# Mutating a minibinder against a VOC domain-containing protein

The surface this binder covers is a patch of strands bordered by loops, where aromatic side chains and prolines mix with polar and acidic groups. It belongs to a VOC domain-containing protein from Frankiaceae, and the sequence shown may be a single domain of it.

Target sequence: MLADAELIAFVPTVDLDRALNFYQGVLGLPLTEETPSAAVFQMDGTMLRVSAVREVVPQPFTTLGWRVEDIVDVVRWLTDRGARVNRYDGIDQDGLGIWTSPDGDRIVWFNDPDGHTLSVTQFSADPLAVNHVPE

Starting binder, 63 residues with two helices: SAAALLVLLYDMLWLYQRRRAQLRRRRGGGEEVSEEAERNFARMKEIILRFAREVLEAMEREQ

Backbone model:
Amino acid sequence: MLADAELIAFVPTVDLDRALNFYQGVLGLPLTEETPSAAVFQMDGTMLRVSAVREVVPQPFTTLGWRVEDIVDVVRWLTDRGARVNRYDGIDQDGLGIWTSPDGDRIVWFNDPDGHTLSVTQFSADPLAVNHVPE
Amino acid sequence: SAAALLVLLYDMLWLYQRRRAQLRRRRGGGEEVSEEAERNFARMKEIILRFAREVLEAMEREQ
Repeated sequence: MLADAELIAFVPTVDLDRALNFYQGVLGLPLTEETPSAAVFQMDGTMLRVSAVREVVPQPFTTLGWRVEDIVDVVRWLTDRGARVNRYDGIDQDGLGIWTSPDGDRIVWFNDPDGHTLSVTQFSADPLAVNHVPE
Repeated sequence: SAAALLVLLYDMLWLYQRRRAQLRRRRGGGEEVSEEAERNFARMKEIILRFAREVLEAMEREQ
């Protein structure tokens, strides 16, 4: 029943116009509906509703994440559009801000305008083997 | 900040637990796991422990 249903993700914002500029303008998500109180973005298999609220308290964990096949391509595309990837003291991030786990899983973190943490992840193709040999 | 580091710690812990489950399934099925995969798993644990320490230190600075 639910496993076959389309998922709706909800994210609050204190400033709907600012959120629109980010989710549509920077992230490139397709806007499909807008009211005074919410913006709706349709991704493949997931609807994202960004809703205006009085107050946002960002939580200390990733709110939304995207699994991608080529994180370098995605991060370059995002930064060209104005995204600022997060850098943290104490982790080894490359020049694009990508952290690579010992098994070759790769993550970048960034924030939306309300302070929600978002991420992009490329999973290692063969995590029980060496995955850094090819370009 | 401690809150920012917690985000990373949660994501790293999820990757660690995911890999731990994969290794348990391979070993339980009698399959070989490469020495490099074992080393990478051990290094991930070390990274997480160091990050947990950094979270605690950041919390102390914010008092």

Each round makes mutations in the template, the best design so far, and compares the result with it. All structures and binding effects here are computed, and only experiments could confirm them.

## Round 1: Glu31Leu, Phe51Met, Glu54Arg

What do one loop mutation and two in helix 2 do together? The variant is predicted to bind better and becomes the template. Arg54 hydrogen-bonds to the backbone of the target's Asp89, which Glu54 only grazed, though the binder's Arg50 loses its backbone bond to target Gly90. Met51 rests against target Ile91 as phenylalanine did, and position 31 makes no lasting contact either way. Arginine plausibly suits this acidic spot, but no mutation can take sole credit.

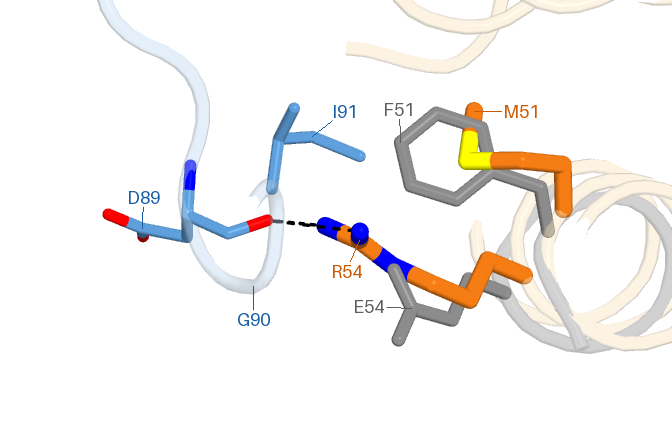
Phe51Met and Glu54Arg by target Asp89, Gly90 and Ile91, with old side chains gray, new ones orange and target residues blue. Dashes in these pictures mark polar contacts in a single prediction; only those that persist from model to model count as bonds in the text.

## Round 2: Ser34Gln

How does a longer polar side chain fare in the loop? Predicted binding is about the same, so the template stays. Ser34 brushes the target's Leu128, while glutamine finds no steady partner. Elsewhere, the binder's Arg19 gains a hydrogen bond to target Ser124, and its Asn40 switches its bond from target Pro102 to Asp103.

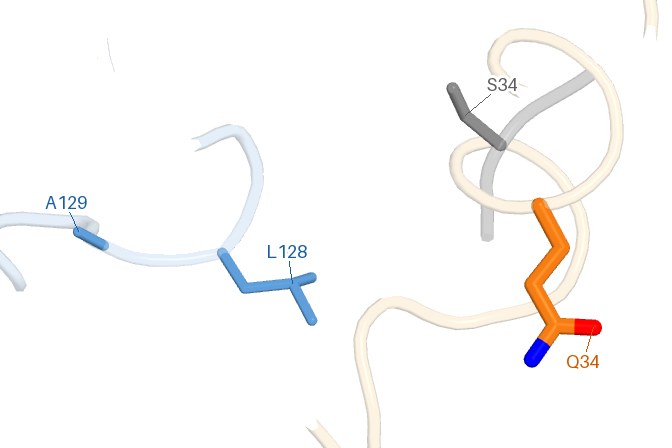
Ser34Gln near target Leu128 and Ala129.

## Round 3: Leu8Phe, Leu15Asp, Arg18Tyr

What follows from these three mutations in helix 1? The variant is far inferior by the score, and its placement on the target is unreliable. In the template, Leu8 nestles against the target's Tyr88, Ile91 and Trp109, Leu15 against its Trp99, Asp105 and Phe123, and Arg18 against Phe123. An aspartate among rings and beside another acid is a likely liability, though any of the three could contribute.

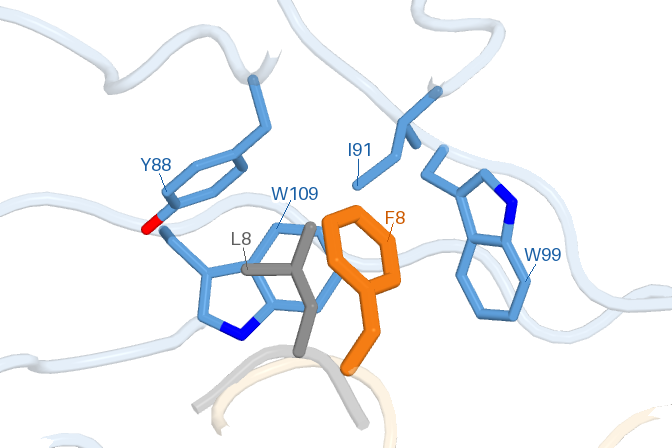
Leu8Phe with target Tyr88, Ile91, Trp99 and Trp109.

## Round 4: Leu8Lys, Arg54Tyr

What if one helix gains a positive charge and the other loses one? The modelled interaction gets much weaker, with no dependable bound structure. Lysine would bring a charge into Leu8's hydrophobic site, and tyrosine removes the arginine that bonds to the target's Asp89. Either could be costly.

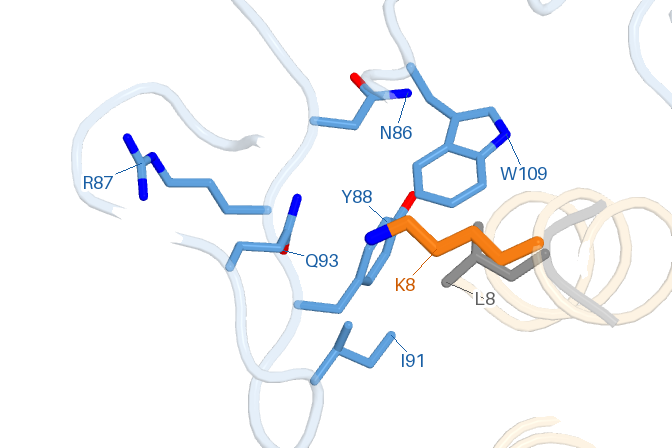
Leu8Lys with target Tyr88, Ile91 and Trp109.

## Round 5: Asp11Asn, Arg26Lys

How do two conservative mutations compare with the template? The variant is predicted to bind far worse, and its position is uncertain. Asp11 accepts hydrogen bonds from the target's Thr62 and Trp109, whereas Arg26 has no steady contact in this template. Suspicion therefore falls on asparagine, which lacks the charge and one acceptor oxygen, although the pair is tested together.

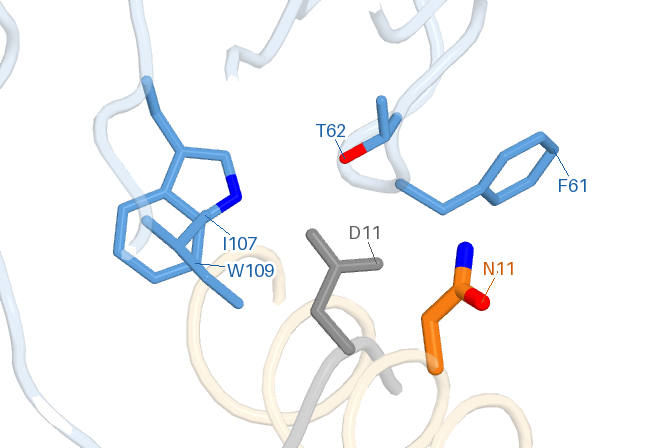
Asp11Asn with target Phe61, Thr62, Ile107 and Trp109.

## Round 6: Glu36Met

What does trading an acid for methionine in helix 2 do? The modelled interaction gets stronger, and Met36 joins the template. Glu36 only skims the target's Ala129, and methionine makes no persistent contact, so the contacts do not explain the gain.

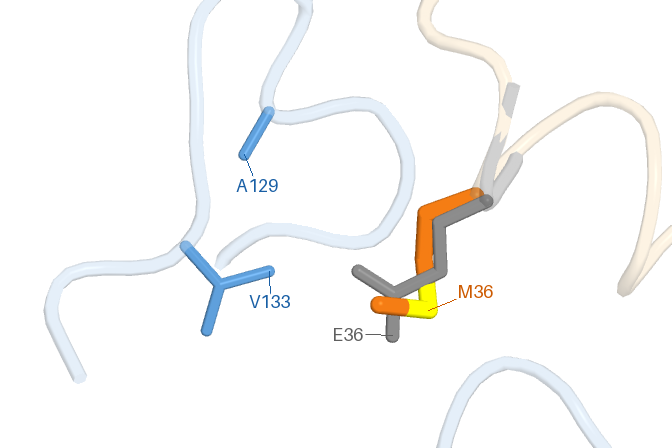
Glu36Met near target Ala129 and Val133.

## Round 7: Ser34Asp

How does an acid fare at loop position 34? It is inferior by the score, and serine stays. Neither residue holds a contact with the target. The binder's Leu23 gains packing against target Pro127 and its Asn40 bonds to target Asp103, which leaves the loss unexplained.

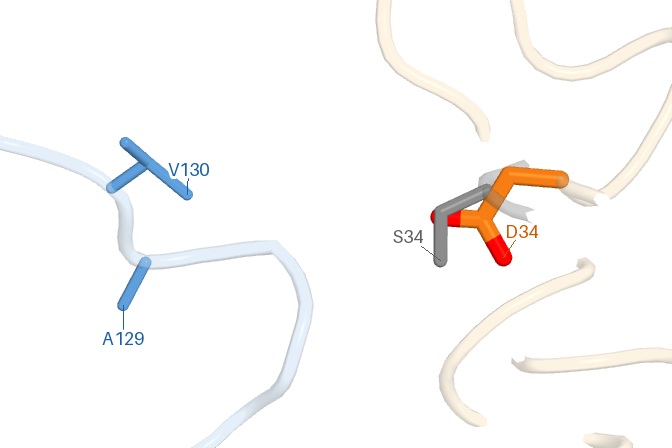
Ser34Asp near target Ala129 and Val130.

## Round 8: Met12Ala, Gln22Lys

What comes of pairing alanine and lysine in helix 1? The design is predicted to bind much worse. Met12 lies against the target's Trp99, which alanine scarcely reaches. Lys22 packs against target Leu128, where glutamine only grazed Pro127, and the binder's Met51 picks up Trp99. Losing Met12's hold on the ring probably outweighs such additions, though it is not tested alone.

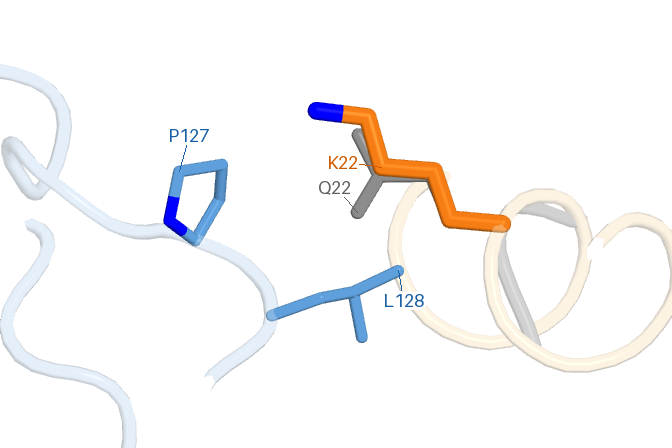
Gln22Lys with target Pro127 and Leu128.

## Round 9: Leu15Tyr, Arg26His

What happens with rings at these two positions? The modelled interaction becomes far weaker. Tyr15 keeps the target's Asp105 and Phe123, adds Ile107 and Thr121, and hydrogen-bonds to the latter, but gives up leucine's contact with Trp99. His26 settles against target Leu128, which arginine hardly touched. More contacts need not mean a better fit; as in round 8, lost packing on Trp99 is a possible cause.

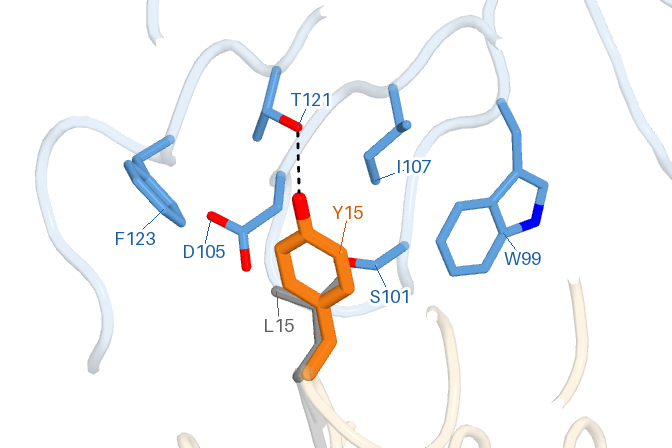
Leu15Tyr with target Trp99, Asp105, Ile107, Thr121 and Phe123.

## Round 10: Asp11Gly

What does removing this side chain do? The variant is far inferior by the score and has no trustworthy bound pose. Glycine cannot make aspartate's hydrogen bonds to the target's Thr62 and Trp109, and may also loosen the helix. This lone mutation shows that the prediction depends heavily on position 11.

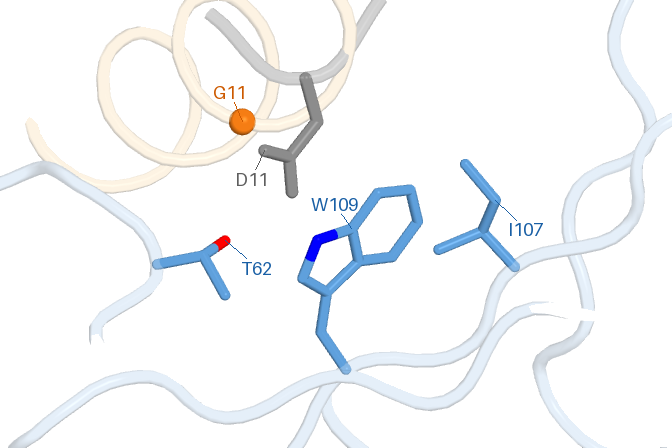
Asp11Gly with target Thr62, Ile107 and Trp109.

## Round 11: Trp14Phe

How does a smaller aromatic ring compare? The two designs are about level by the score, and tryptophan stays. Both rings lean on the target's Phe123, suggesting that either is large enough. The binder's Arg19 loses contact with target Pro127 at no evident cost.

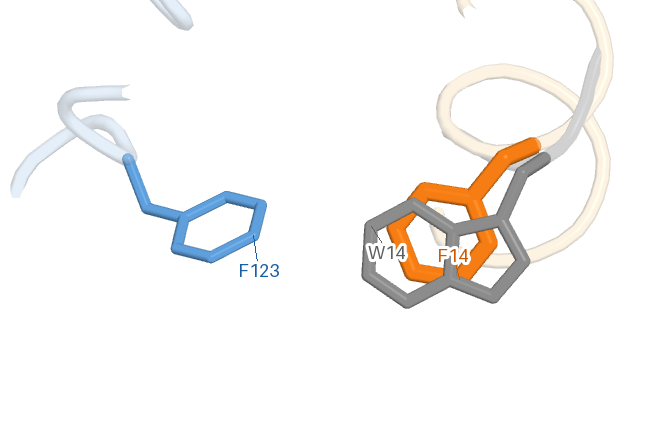
Trp14Phe beside target Phe123.

## Round 12: Leu23Ile, Ile47Leu

What does exchanging these isomers change? The modelled interaction is essentially unchanged, and the template stands. Ile23 packs against the target's Leu128, which leucine only brushed, while position 47 shifts from target Pro102 to Trp99. The binder's Leu15 also reaches target Ile107, without a net benefit.

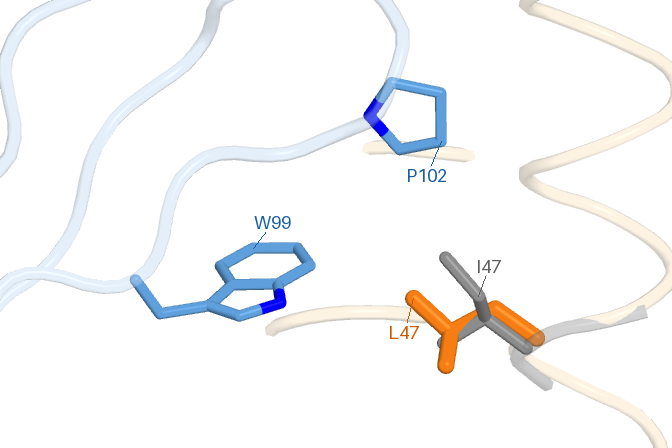
Ile47Leu with target Trp99 and Pro102.

## Round 13: Leu23Ile, Arg43Glu

What if Ile23 comes with a charge reversal in helix 2? This pair is predicted to bind better, and both mutations enter the template. Ile23 again meets the target's Leu128, and Glu43 rests on its Pro102 as arginine did. The binder's Asp11, Trp14 and Leu15 add packing against target Trp109, Thr121 and Ile107, respectively. Comparison with round 12 points toward Glu43, but neither mutation is isolated, and its own contact offers no explanation.

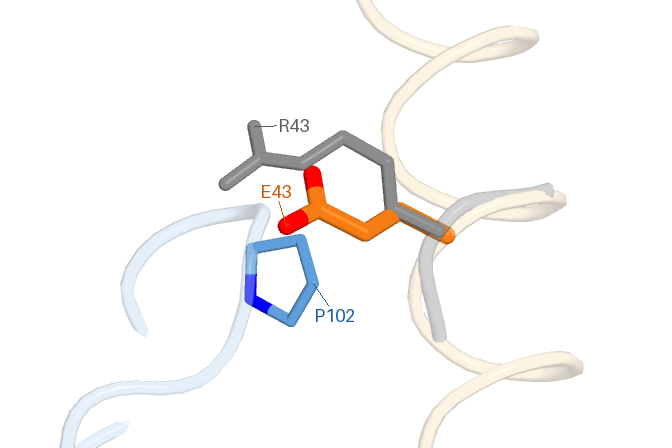
Arg43Glu beside target Pro102.

## Round 14: Tyr10Ile

How does a branched side chain compare with tyrosine here? Predicted binding hardly moves, so Tyr10 remains. Tyrosine covers the target's Pro60 and Phe61, while isoleucine keeps only Phe61. Its contact with the proline appears dispensable.

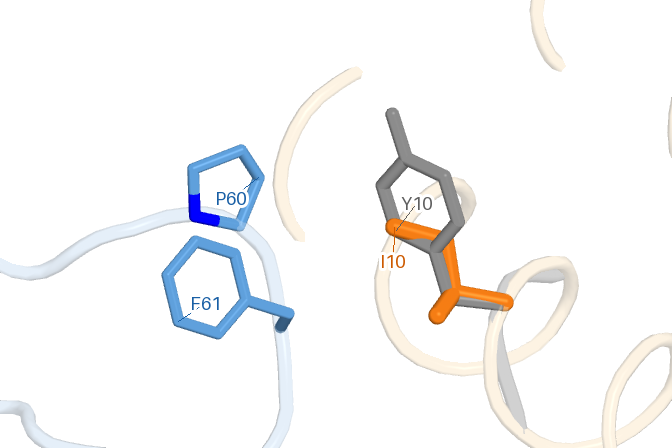
Tyr10Ile with target Pro60 and Phe61.

## Round 15: Arg18Met, Arg19Leu

What happens when neighbouring arginines turn hydrophobic? The modelled interaction gets far weaker, and the binder cannot be placed with confidence. In the template, Arg18 lies against the target's Phe123, while Arg19 forms salt bridges with its Asp103 and Asp105 and touches Pro127 and Leu128. Leucine cannot pair with those acids, a likely cause, though Met18 may share the blame.

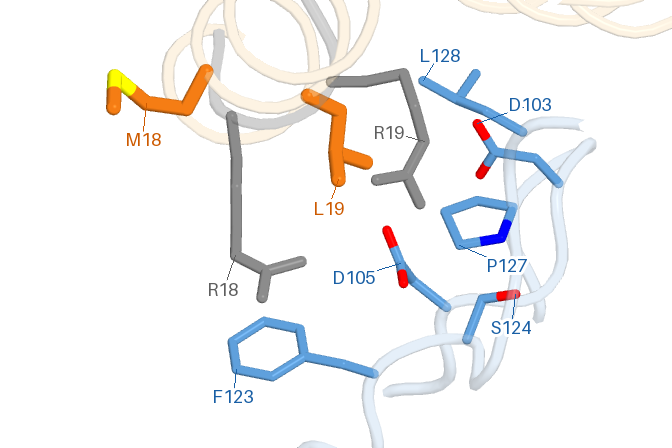
Arg19Leu and Arg18Met laid onto the template's pose, with target Asp103, Asp105, Phe123, Pro127 and Leu128.

## Round 16: Arg18Val

What does valine at position 18 do alone? The variant is predicted to bind worse. Arginine reaches the target's Phe123, whereas valine has no steady contact. Its short side chain probably falls short of the ring, and its branching is also less suited to a helix.

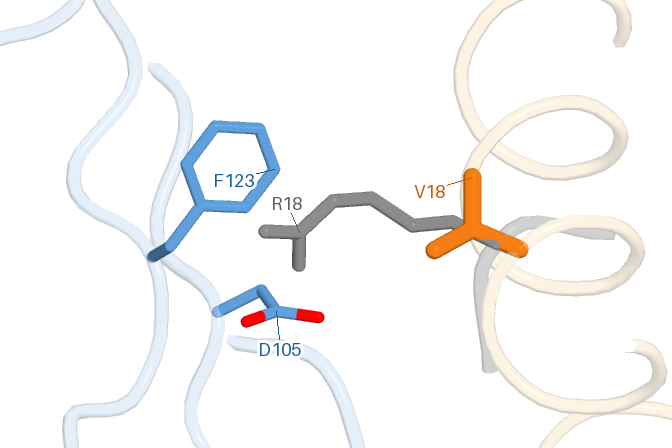
Arg18Val with target Asp105 and Phe123.

## Round 17: Asp11Ile, Arg18Leu, Arg26Glu

How does this trio in helix 1 fare? It is far inferior by the score, with no reliable placement. Isoleucine cannot supply Asp11's hydrogen bonds, and the other mutations replace arginines that touch the target's Phe123 (Arg18) and its Leu128 and Val130 (Arg26). The result fits round 10, but the three effects cannot be separated.

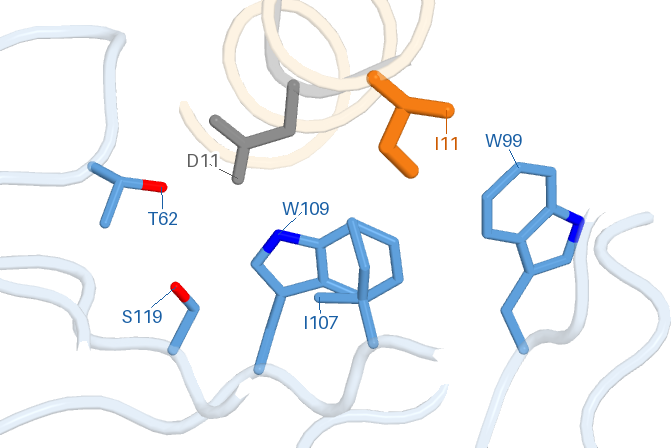
Asp11Ile laid onto the template's pose, with target Thr62, Trp99, Ile107 and Trp109.

## The overall best design

The template from round 13 finishes on top, carrying Leu23Ile, Glu31Leu, Glu36Met, Arg43Glu, Phe51Met and Glu54Arg. It is predicted to bind far better than the starting design, with a confidently modelled interface.

Final binder: SAAALLVLLYDMLWLYQRRRAQIRRRRGGGLEVSEMAERNFAEMKEIILRMARRVLEAMEREQ

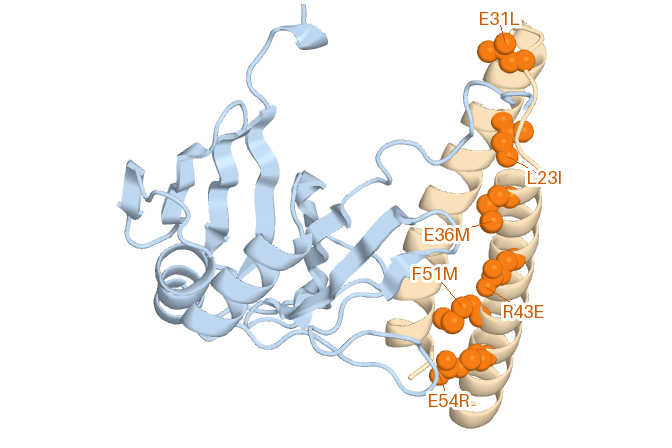
The final complex, with the target pale blue, the binder pale orange and side chains that differ from the start as orange spheres.

## What this target wants from a binder

The predictions favor keeping the core of helix 1. The firmest case is Asp11, whose carboxylate bonds to the target's Thr62 and Trp109. Around it, they favor nonpolar side chains of moderate size: Leu8 against target Tyr88, Ile91 and Trp109, and Met12 and Leu15 against target Trp99. Arg19 supplies positive charge for target Asp103 and Asp105, and Arg18 has the reach for target Phe123. The evidence for positions 8, 12, 15 and 19 comes only from combined mutations.

Helix 2 covers the target's Pro102 and Ile91, and the favored combinations include Glu43, Met51 and an Arg54 that bonds to the backbone of target Asp89. Met36 helps for reasons the contacts do not reveal. Binder positions 10 and 14 tolerate the smaller hydrophobic residues tried.

The predictions argue against replacing Asp11, shortening Arg18 to valine or placing aspartate at 34. More tentatively, they disfavor charges at binder positions 8 and 15, loss of Arg19's salt bridges, and any trade that takes positions 12 or 15 off the target's Trp99.